# Editing a minibinder against a YhcH/YjgK/YiaL family protein

The target is a YhcH/YjgK/YiaL family protein from the Rhizobium/Agrobacterium group.

Target sequence: MITGSLHHWQFYRATLPACIISAIEAVTALDLPNLPTGRHEIDGEDIFLLIQELSTKPANQLRPEAHRRYIDIQILLEGREAYGVAFPDPHLVPIDDRLETQDIAFYPARPSEYSVELSADDFIVFFPGEFHRPCCEIGAPLAIRKAVIKIDARLLASH

Starting binder: SLVEAFAAEGMTEEELDAAVAESKEKYEAFFIKHPEDDNTRVYYVAAKEDGEKKKYTLKFKKNEEGKYNLIEVKQ

Co-folded model of the target and the binder:
Amino acid sequence: MITGSLHHWQFYRATLPACIISAIEAVTALDLPNLPTGRHEIDGEDIFLLIQELSTKPANQLRPEAHRRYIDIQILLEGREAYGVAFPDPHLVPIDDRLETQDIAFYPARPSEYSVELSADDFIVFFPGEFHRPCCEIGAPLAIRKAVIKIDARLLASH
Amino acid sequence: SLVEAFAAEGMTEEELDAAVAESKEKYEAFFIKHPEDDNTRVYYVAAKEDGEKKKYTLKFKKNEEGKYNLIEVKQ
């Protein structure tokens, strides 16, 4: 998991994987407020962008999730959003496993879960297997707009 | 200009994809393809032209021969 801000990430940009740098730069070069919601193709199925407009919910109405194939770059554009996060646990059994068909599995709540709150232009990178509960409210339901960049994790394999 | 690379009438899909690839390098451009219907392709573009950042929406319509024509440019 990498946390950052679009206003500040230039300090450590060079330490990030090249595919993550390139994806953030490609997306931020565009007019994000005016992109329609839905899926946008950046590089076939290897890199794509989801523009989402959602309402935040109480954390207990949301399920923690993780992915296998894609890295998630979650960039908040408008509003406020909290993420429930915890360290990966390869022994944890999912309560709903859709990894083969949808690249997602859902997990039970964990006592070690902690909250990360995002403001506009903050971002979180979740690597495959990293536990996250997105779309959590901060005190009350709120409309949010966010960009989710999906990067095929095999692009990290250029060692 | 970047738009001139797409102004030709009756571009094949291969010609259109090649023009996108060439523009990415020539203008340091980023292209995002929006989900198209059967006959429409839309690109959201950020580019550098003569040291200036430019943003475009390029809309193409595919004809009955499977060729693309640029029908709208928004800046």

All structures and outcomes here are computed rather than measured, with each effect judged by comparing predicted interfaces.

## 1. K33->I + Y44->R

Binder K33 makes a salt bridge and a backbone hydrogen bond with target E41, while binder Y44 rests against target L35 and P36. The variant ranks lower than the starting design, and the model cannot place it reliably. Charged arginine may be a poor substitute for a ring on that nonpolar patch.

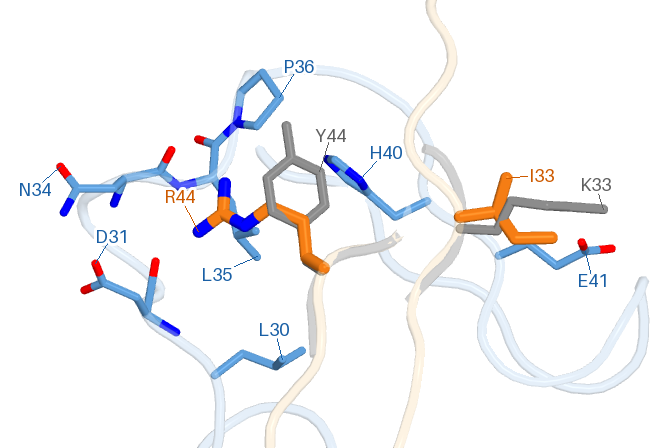
K33->I + Y44->R overlaid on the earlier pose near target L35, P36 and E41, with old side chains gray, new ones orange and target residues blue. Each close-up shows one of several predicted models, with close polar atoms joined by dashes; some don't hold up in repeat predictions, and the text doesn't count them.

## 2. I32->R + K55->V

On the binder's first strand, I32 nestles against target L30, H40 and I42; on its third, K55 grazes target A29, L30 and D31. The modelled interface deteriorates, leaving no dependable pose. Arginine probably brings too much length and charge to a largely hydrophobic spot, while valine removes a positive charge near target D31.

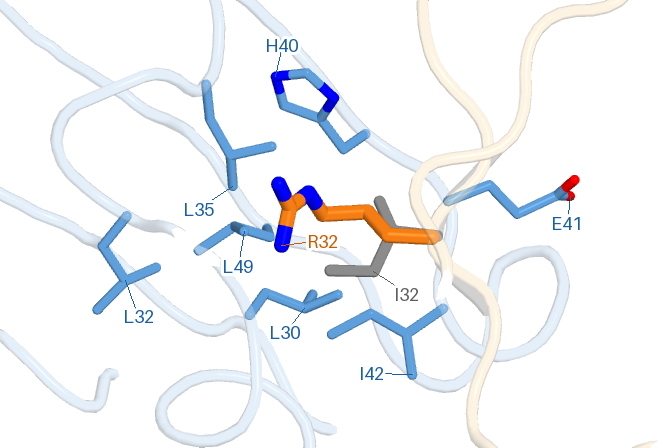
I32->R overlaid on the earlier pose, beside target L30, H40 and I42.

## 3. K33->Y + A46->R

Tyrosine replaces the lysine paired with target E41, and arginine replaces a second-strand alanine touching target A29. By the model, this variant is less likely to bind. Its placement is uncertain, but arginine may not fit where a methyl group sat.

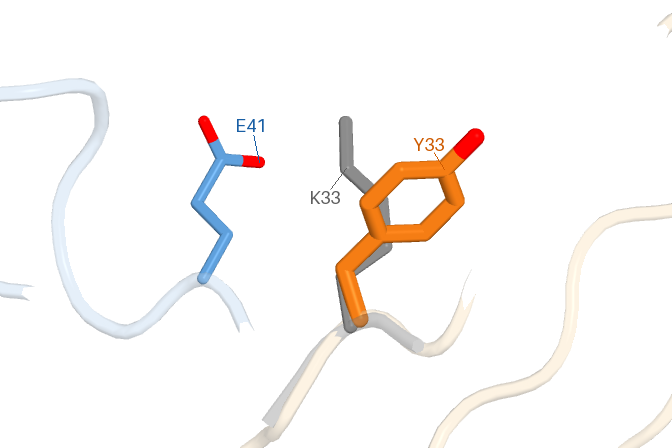
K33->Y overlaid on the earlier pose, beside target E41.

## 4. F31->W + H34->N

Binder F31 only brushes target E41 and I42, whereas binder H34 lies against target P36 and H40 and hydrogen-bonds to the latter. The modelled interaction gets weaker, and no clear pose emerges. Asparagine can form hydrogen bonds, but may lack the packing surface of histidine's ring.

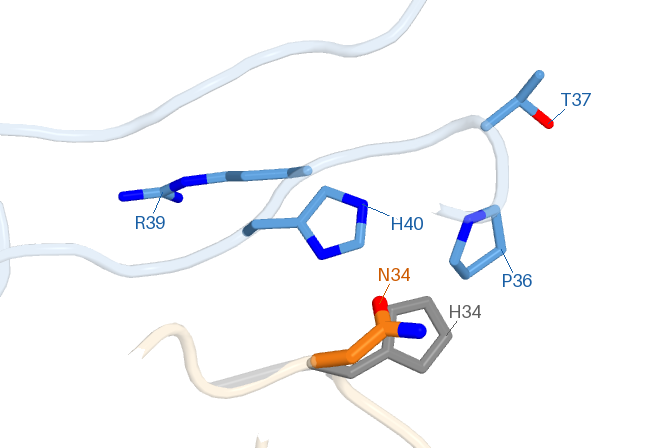
H34->N overlaid on the earlier pose, near target P36 and H40.

## 5. I32->Y + K55->W

Aromatics replace the isoleucine facing target L30, H40 and I42 and the lysine near target D31. This variant ranks worse. Its contacts cannot be trusted, though bulky rings could plausibly hold the binder's sheet away from the target.

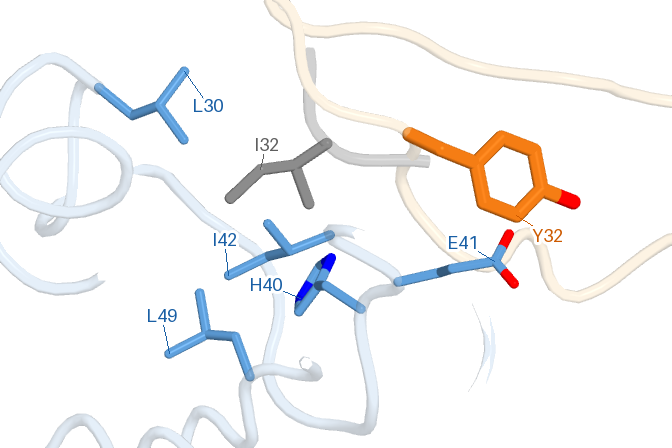
I32->Y overlaid on the earlier pose, facing target L30, H40 and I42.

## 6. P35->E + Y44->I

Binder P35 leans on target R39, and binder Y44 covers target L35 and P36. The pair of edits ranks lower. Glutamate could in principle pair with target R39, but no reliable pose supports this, and isoleucine may fall short of tyrosine's reach.

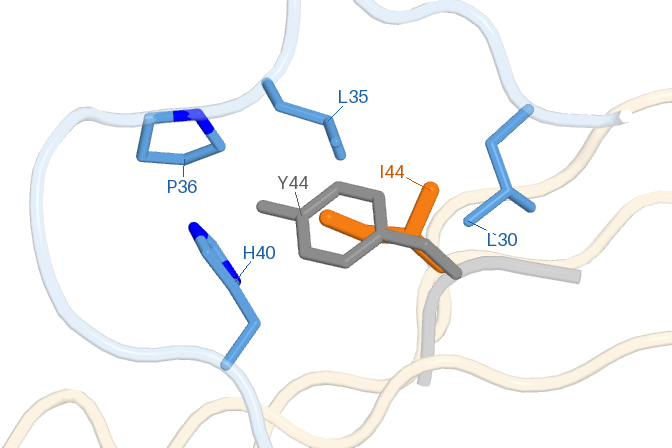
Y44->I with target L30, L35, P36 and H40.

## 7. F30->Y + Y44->V

Binder F30 sits against A26 and A29 of a target helix, while binder Y44 meets the loop that follows. The modelled interface deteriorates, and the binder's position is unclear. Valine is hydrophobic, yet probably too small to cover target L35 and P36.

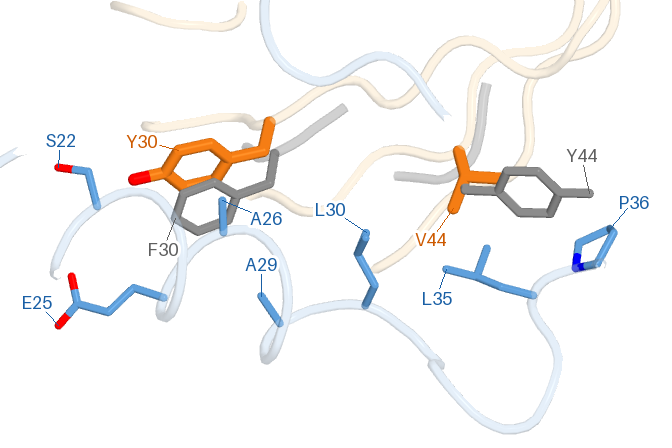
F30->Y + Y44->V with target A26, A29, L35 and P36.

## 8. K33->I + Y44->L

Branched aliphatic side chains replace the lysine beside target E41 and the tyrosine on target L35 and P36. Binding becomes less likely, by the model, with no convincing pose. Leucine preserves nonpolar character, so tyrosine's shape may matter too, although the two edits cannot be separated.

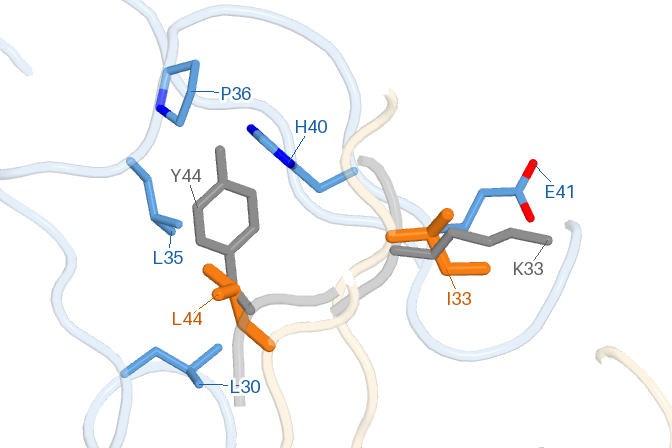
K33->I + Y44->L with target L35, P36 and E41.

## 9. F30->Y + H34->Q

The binder ring on target A26 and A29 gains a hydroxyl, and the one on target P36 and H40 becomes a flexible amide. The variant ranks worse and has no settled placement. Glutamine, like asparagine, may offer polarity without histidine's fit.

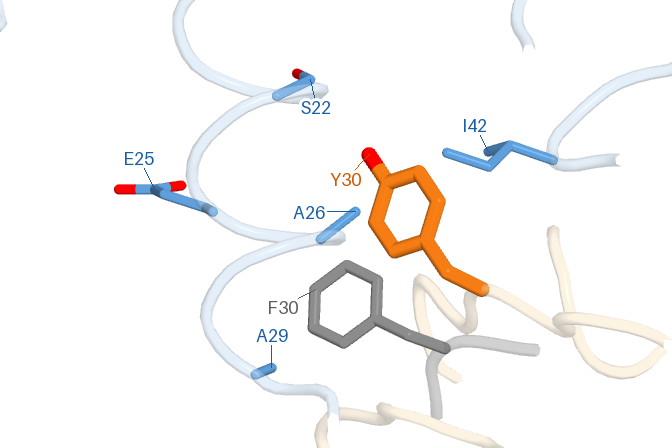
F30->Y near target S22, E25, A26 and A29.

## 10. Y44->W + A46->T

Both edits enlarge the binder's second-strand residues: Y44 on target L35 and P36, and A46 on target A29. The modelled interaction weakens. With no trustworthy pose, crowding by tryptophan or by branched threonine is only a possible explanation.

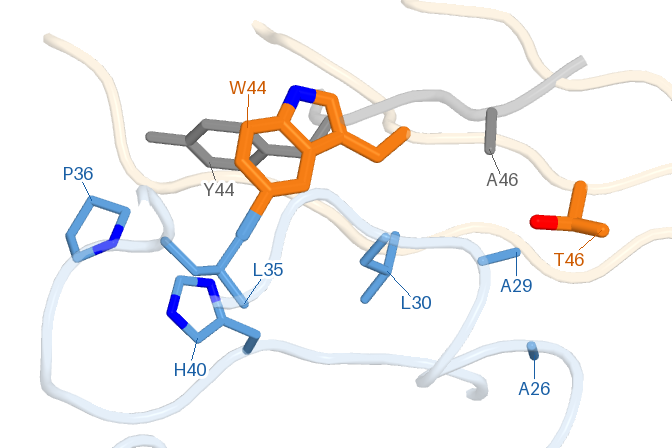
Y44->W + A46->T with target A29, L30, L35 and P36.

## 11. F30->M + Y44->L

Nonaromatic side chains replace the binder rings touching target A26 and A29 and target L35 and P36. This combination ranks lower, with its contacts unresolved. The result again suggests that hydrophobicity alone is not enough.

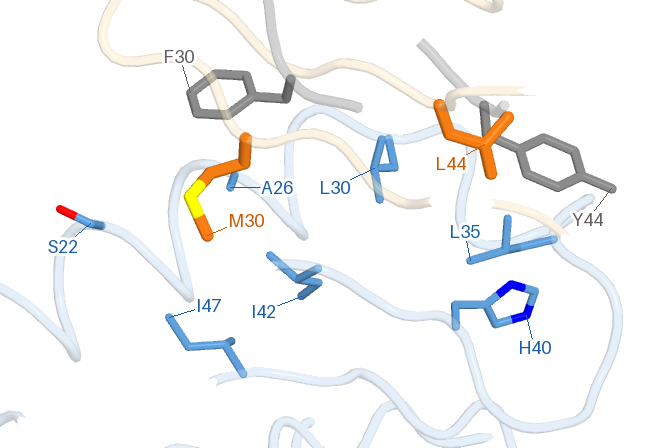
F30->M + Y44->L with target A26, L30, L35 and H40.

## 12. P35->G + A46->L

Glycine replaces the proline against target R39, and leucine the alanine against target A29. The model finds the variant less likely to bind and cannot position it with confidence. Glycine may loosen the strand, or leucine may crowd the target helix.

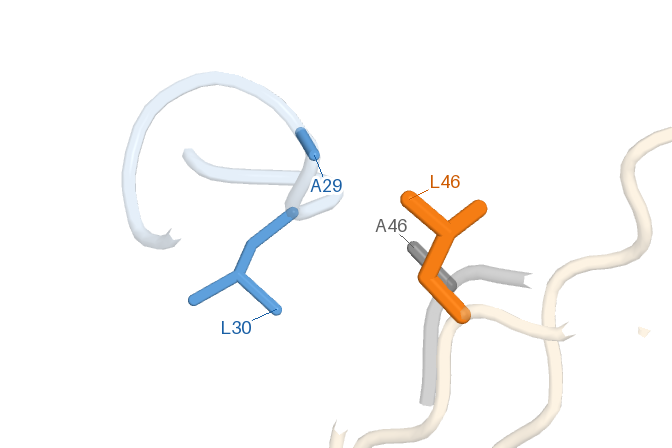
A46->L beside target A29 and L30.

## 13. F31->R + K55->Q

Both binder residues make only glancing contact, F31 with target E41 and I42, and K55 with target A29, L30 and D31. The modelled interface deteriorates, and the pose is uncertain. Such light contacts explain little, though losing the charge near target D31 could contribute.

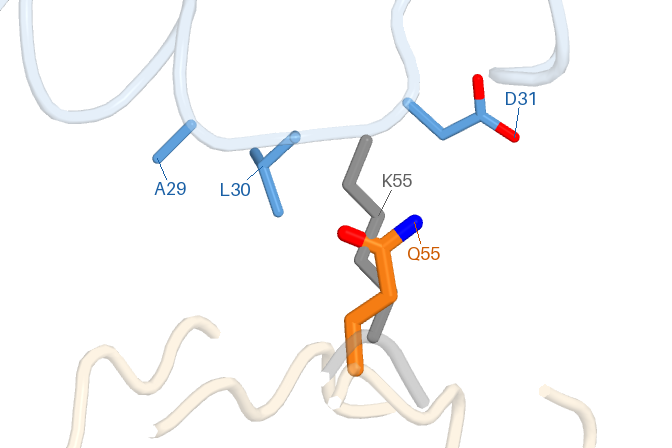
K55->Q overlaid on the earlier pose, near target A29, L30 and D31.

## 14. H34->F + A46->L

Phenylalanine replaces the histidine hydrogen-bonded to target H40, and leucine replaces the alanine on target A29. The variant ranks worse, without a credible pose. Phenylalanine keeps a ring but gives up side-chain hydrogen bonding; that loss or leucine's bulk could be responsible.

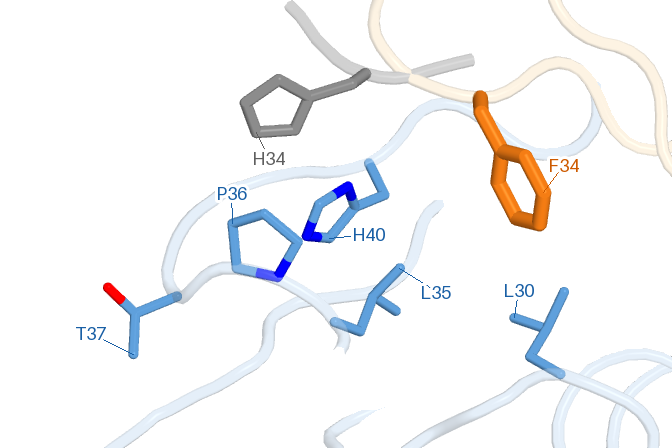
H34->F with target L35, P36, T37 and H40.

## 15. F31->Y + A46->Y

Tyrosines replace binder F31, which skims target E41 and I42, and binder A46, which meets target A29. The modelled interaction gets weaker, so the starting sequence remains the best design so far. No firm contacts emerge, but every enlargement of binder A46 has accompanied a lower rank, suggesting limited room.

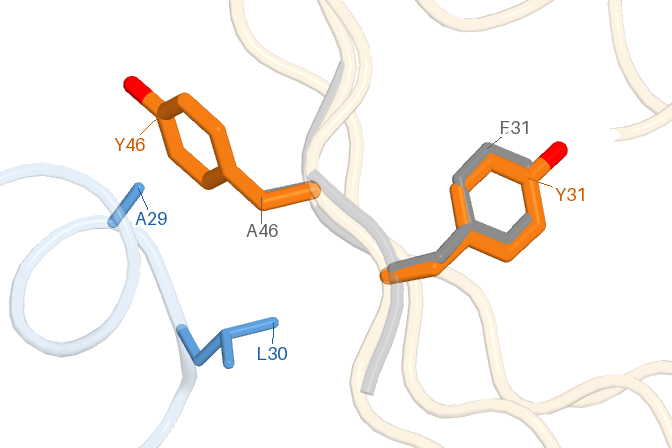
F31->Y + A46->Y overlaid on the earlier pose, with target A29 and L30.

## 16. I32->A + K55->R

Alanine replaces the isoleucine against target L30, H40 and I42, and arginine replaces the lysine that just reaches target A29, L30 and D31. The variant ranks far higher and becomes the best design so far.

Binder R55 hydrogen-bonds to the backbone of target A29 and L30 and lies against target D31, forming a salt bridge. Arginine's guanidinium group can donate several hydrogen bonds at once, which suits the carbonyls at a helix end.

Binder A32 touches the target only lightly, yet binder Y44 gains contact with target H40, and binder A46 with target L30. The smaller side chain may let the sheet settle closer, although neither edit is tested alone.

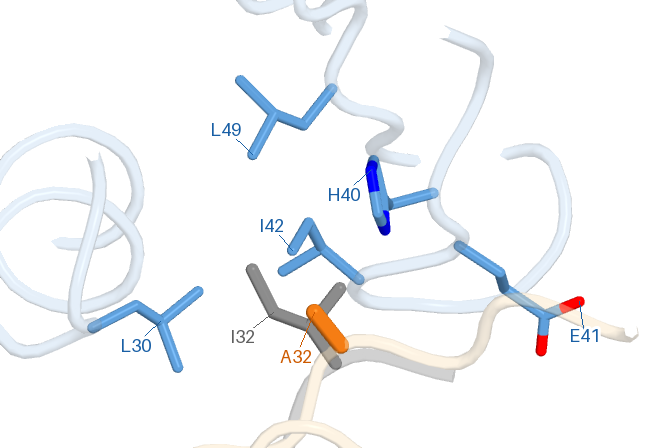
I32->A facing target L30, H40, E41 and I42.

## 17. F30->H + K33->I

With binder A32 and R55 carried forward, histidine replaces the phenylalanine on target A26 and A29, and isoleucine replaces the lysine salt-bridged to target E41. The modelled interface improves greatly, and both edits are kept.

Binder H30 still rests on both alanines. Binder I33 loses the salt bridge but retains the backbone hydrogen bond to target E41, and binder A32 now sits against target H40. Isoleucine favors strand conformations and may steady this pairing, but the contacts do not fully explain so large a gain. K33->I also appears in variants 1 and 8, so their lower ranks may reflect the loss of Y44 or the different background.

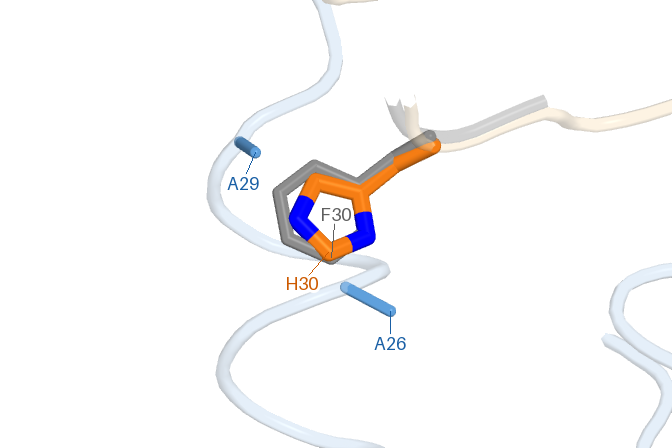
F30->H against target A26 and A29.

## 18. I33->D + R55->S

In the best design so far, I33 pairs with the backbone of target E41, and R55 engages target A29, L30 and D31. With these edits the modelled interaction gets much weaker, and neither is kept.

The binder shifts: its D33 forms a salt bridge with target R98 and contacts target Q102 and I104, while its S55 merely grazes target R39. Binder H30 leaves target A29, and binder H34 loses a hydrogen bond to the backbone of target R39. Serine is probably too short to replace arginine, and aspartate may be repelled by target E41.

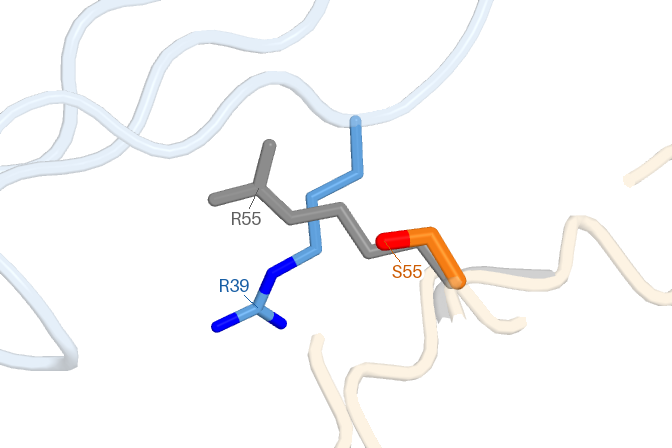
R55->S near target R39, with the old binder overlaid on the new pose.

## What this target wants from a binder

The best design overall is variant 17, which carries F30->H + I32->A + K33->I + K55->R and ranks far above the start, with a confidently predicted interface.

Final binder: SLVEAFAAEGMTEEELDAAVAESKEKYEAHFAIHPEDDNTRVYYVAAKEDGEKKRYTLKFKKNEEGKYNLIEVKQ

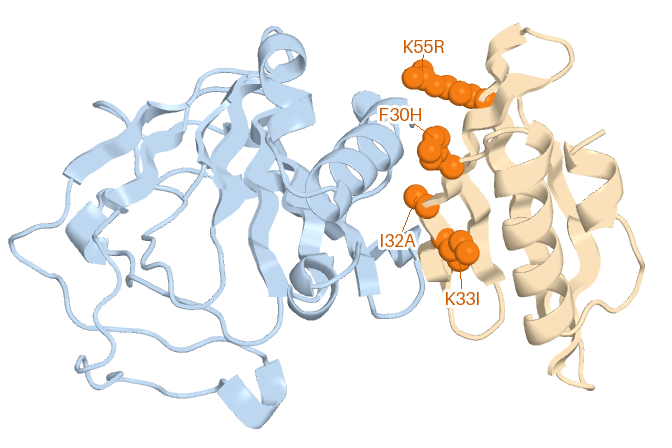
The whole final complex, with the target pale blue, the binder pale orange and side chains that differ from the start as orange spheres.

The predictions favor a binder sheet held by a backbone hydrogen bond from position 33 to target E41, and by arginine at 55 engaging target A29, L30 and D31. Isoleucine serves at 33, where a salt bridge appears dispensable.

They also favor small side chains flanked by rings. Binder A32 meets target H40, and binder A46 meets target A29 and L30. Around them, histidine at 30 lies on target A26 and A29, tyrosine at 44 covers target L35, P36 and H40, and histidine at 34 touches target P36 and H40 while hydrogen-bonding to the backbone of target R39.

The predictions argue against bulk at binder positions 32 and 46, replacing H34 or Y44, and removing the positive charge at 55. Changes at 31 and 35 show no benefit in the pairs tried. Because every variant combines two edits, these preferences for single positions remain inferences.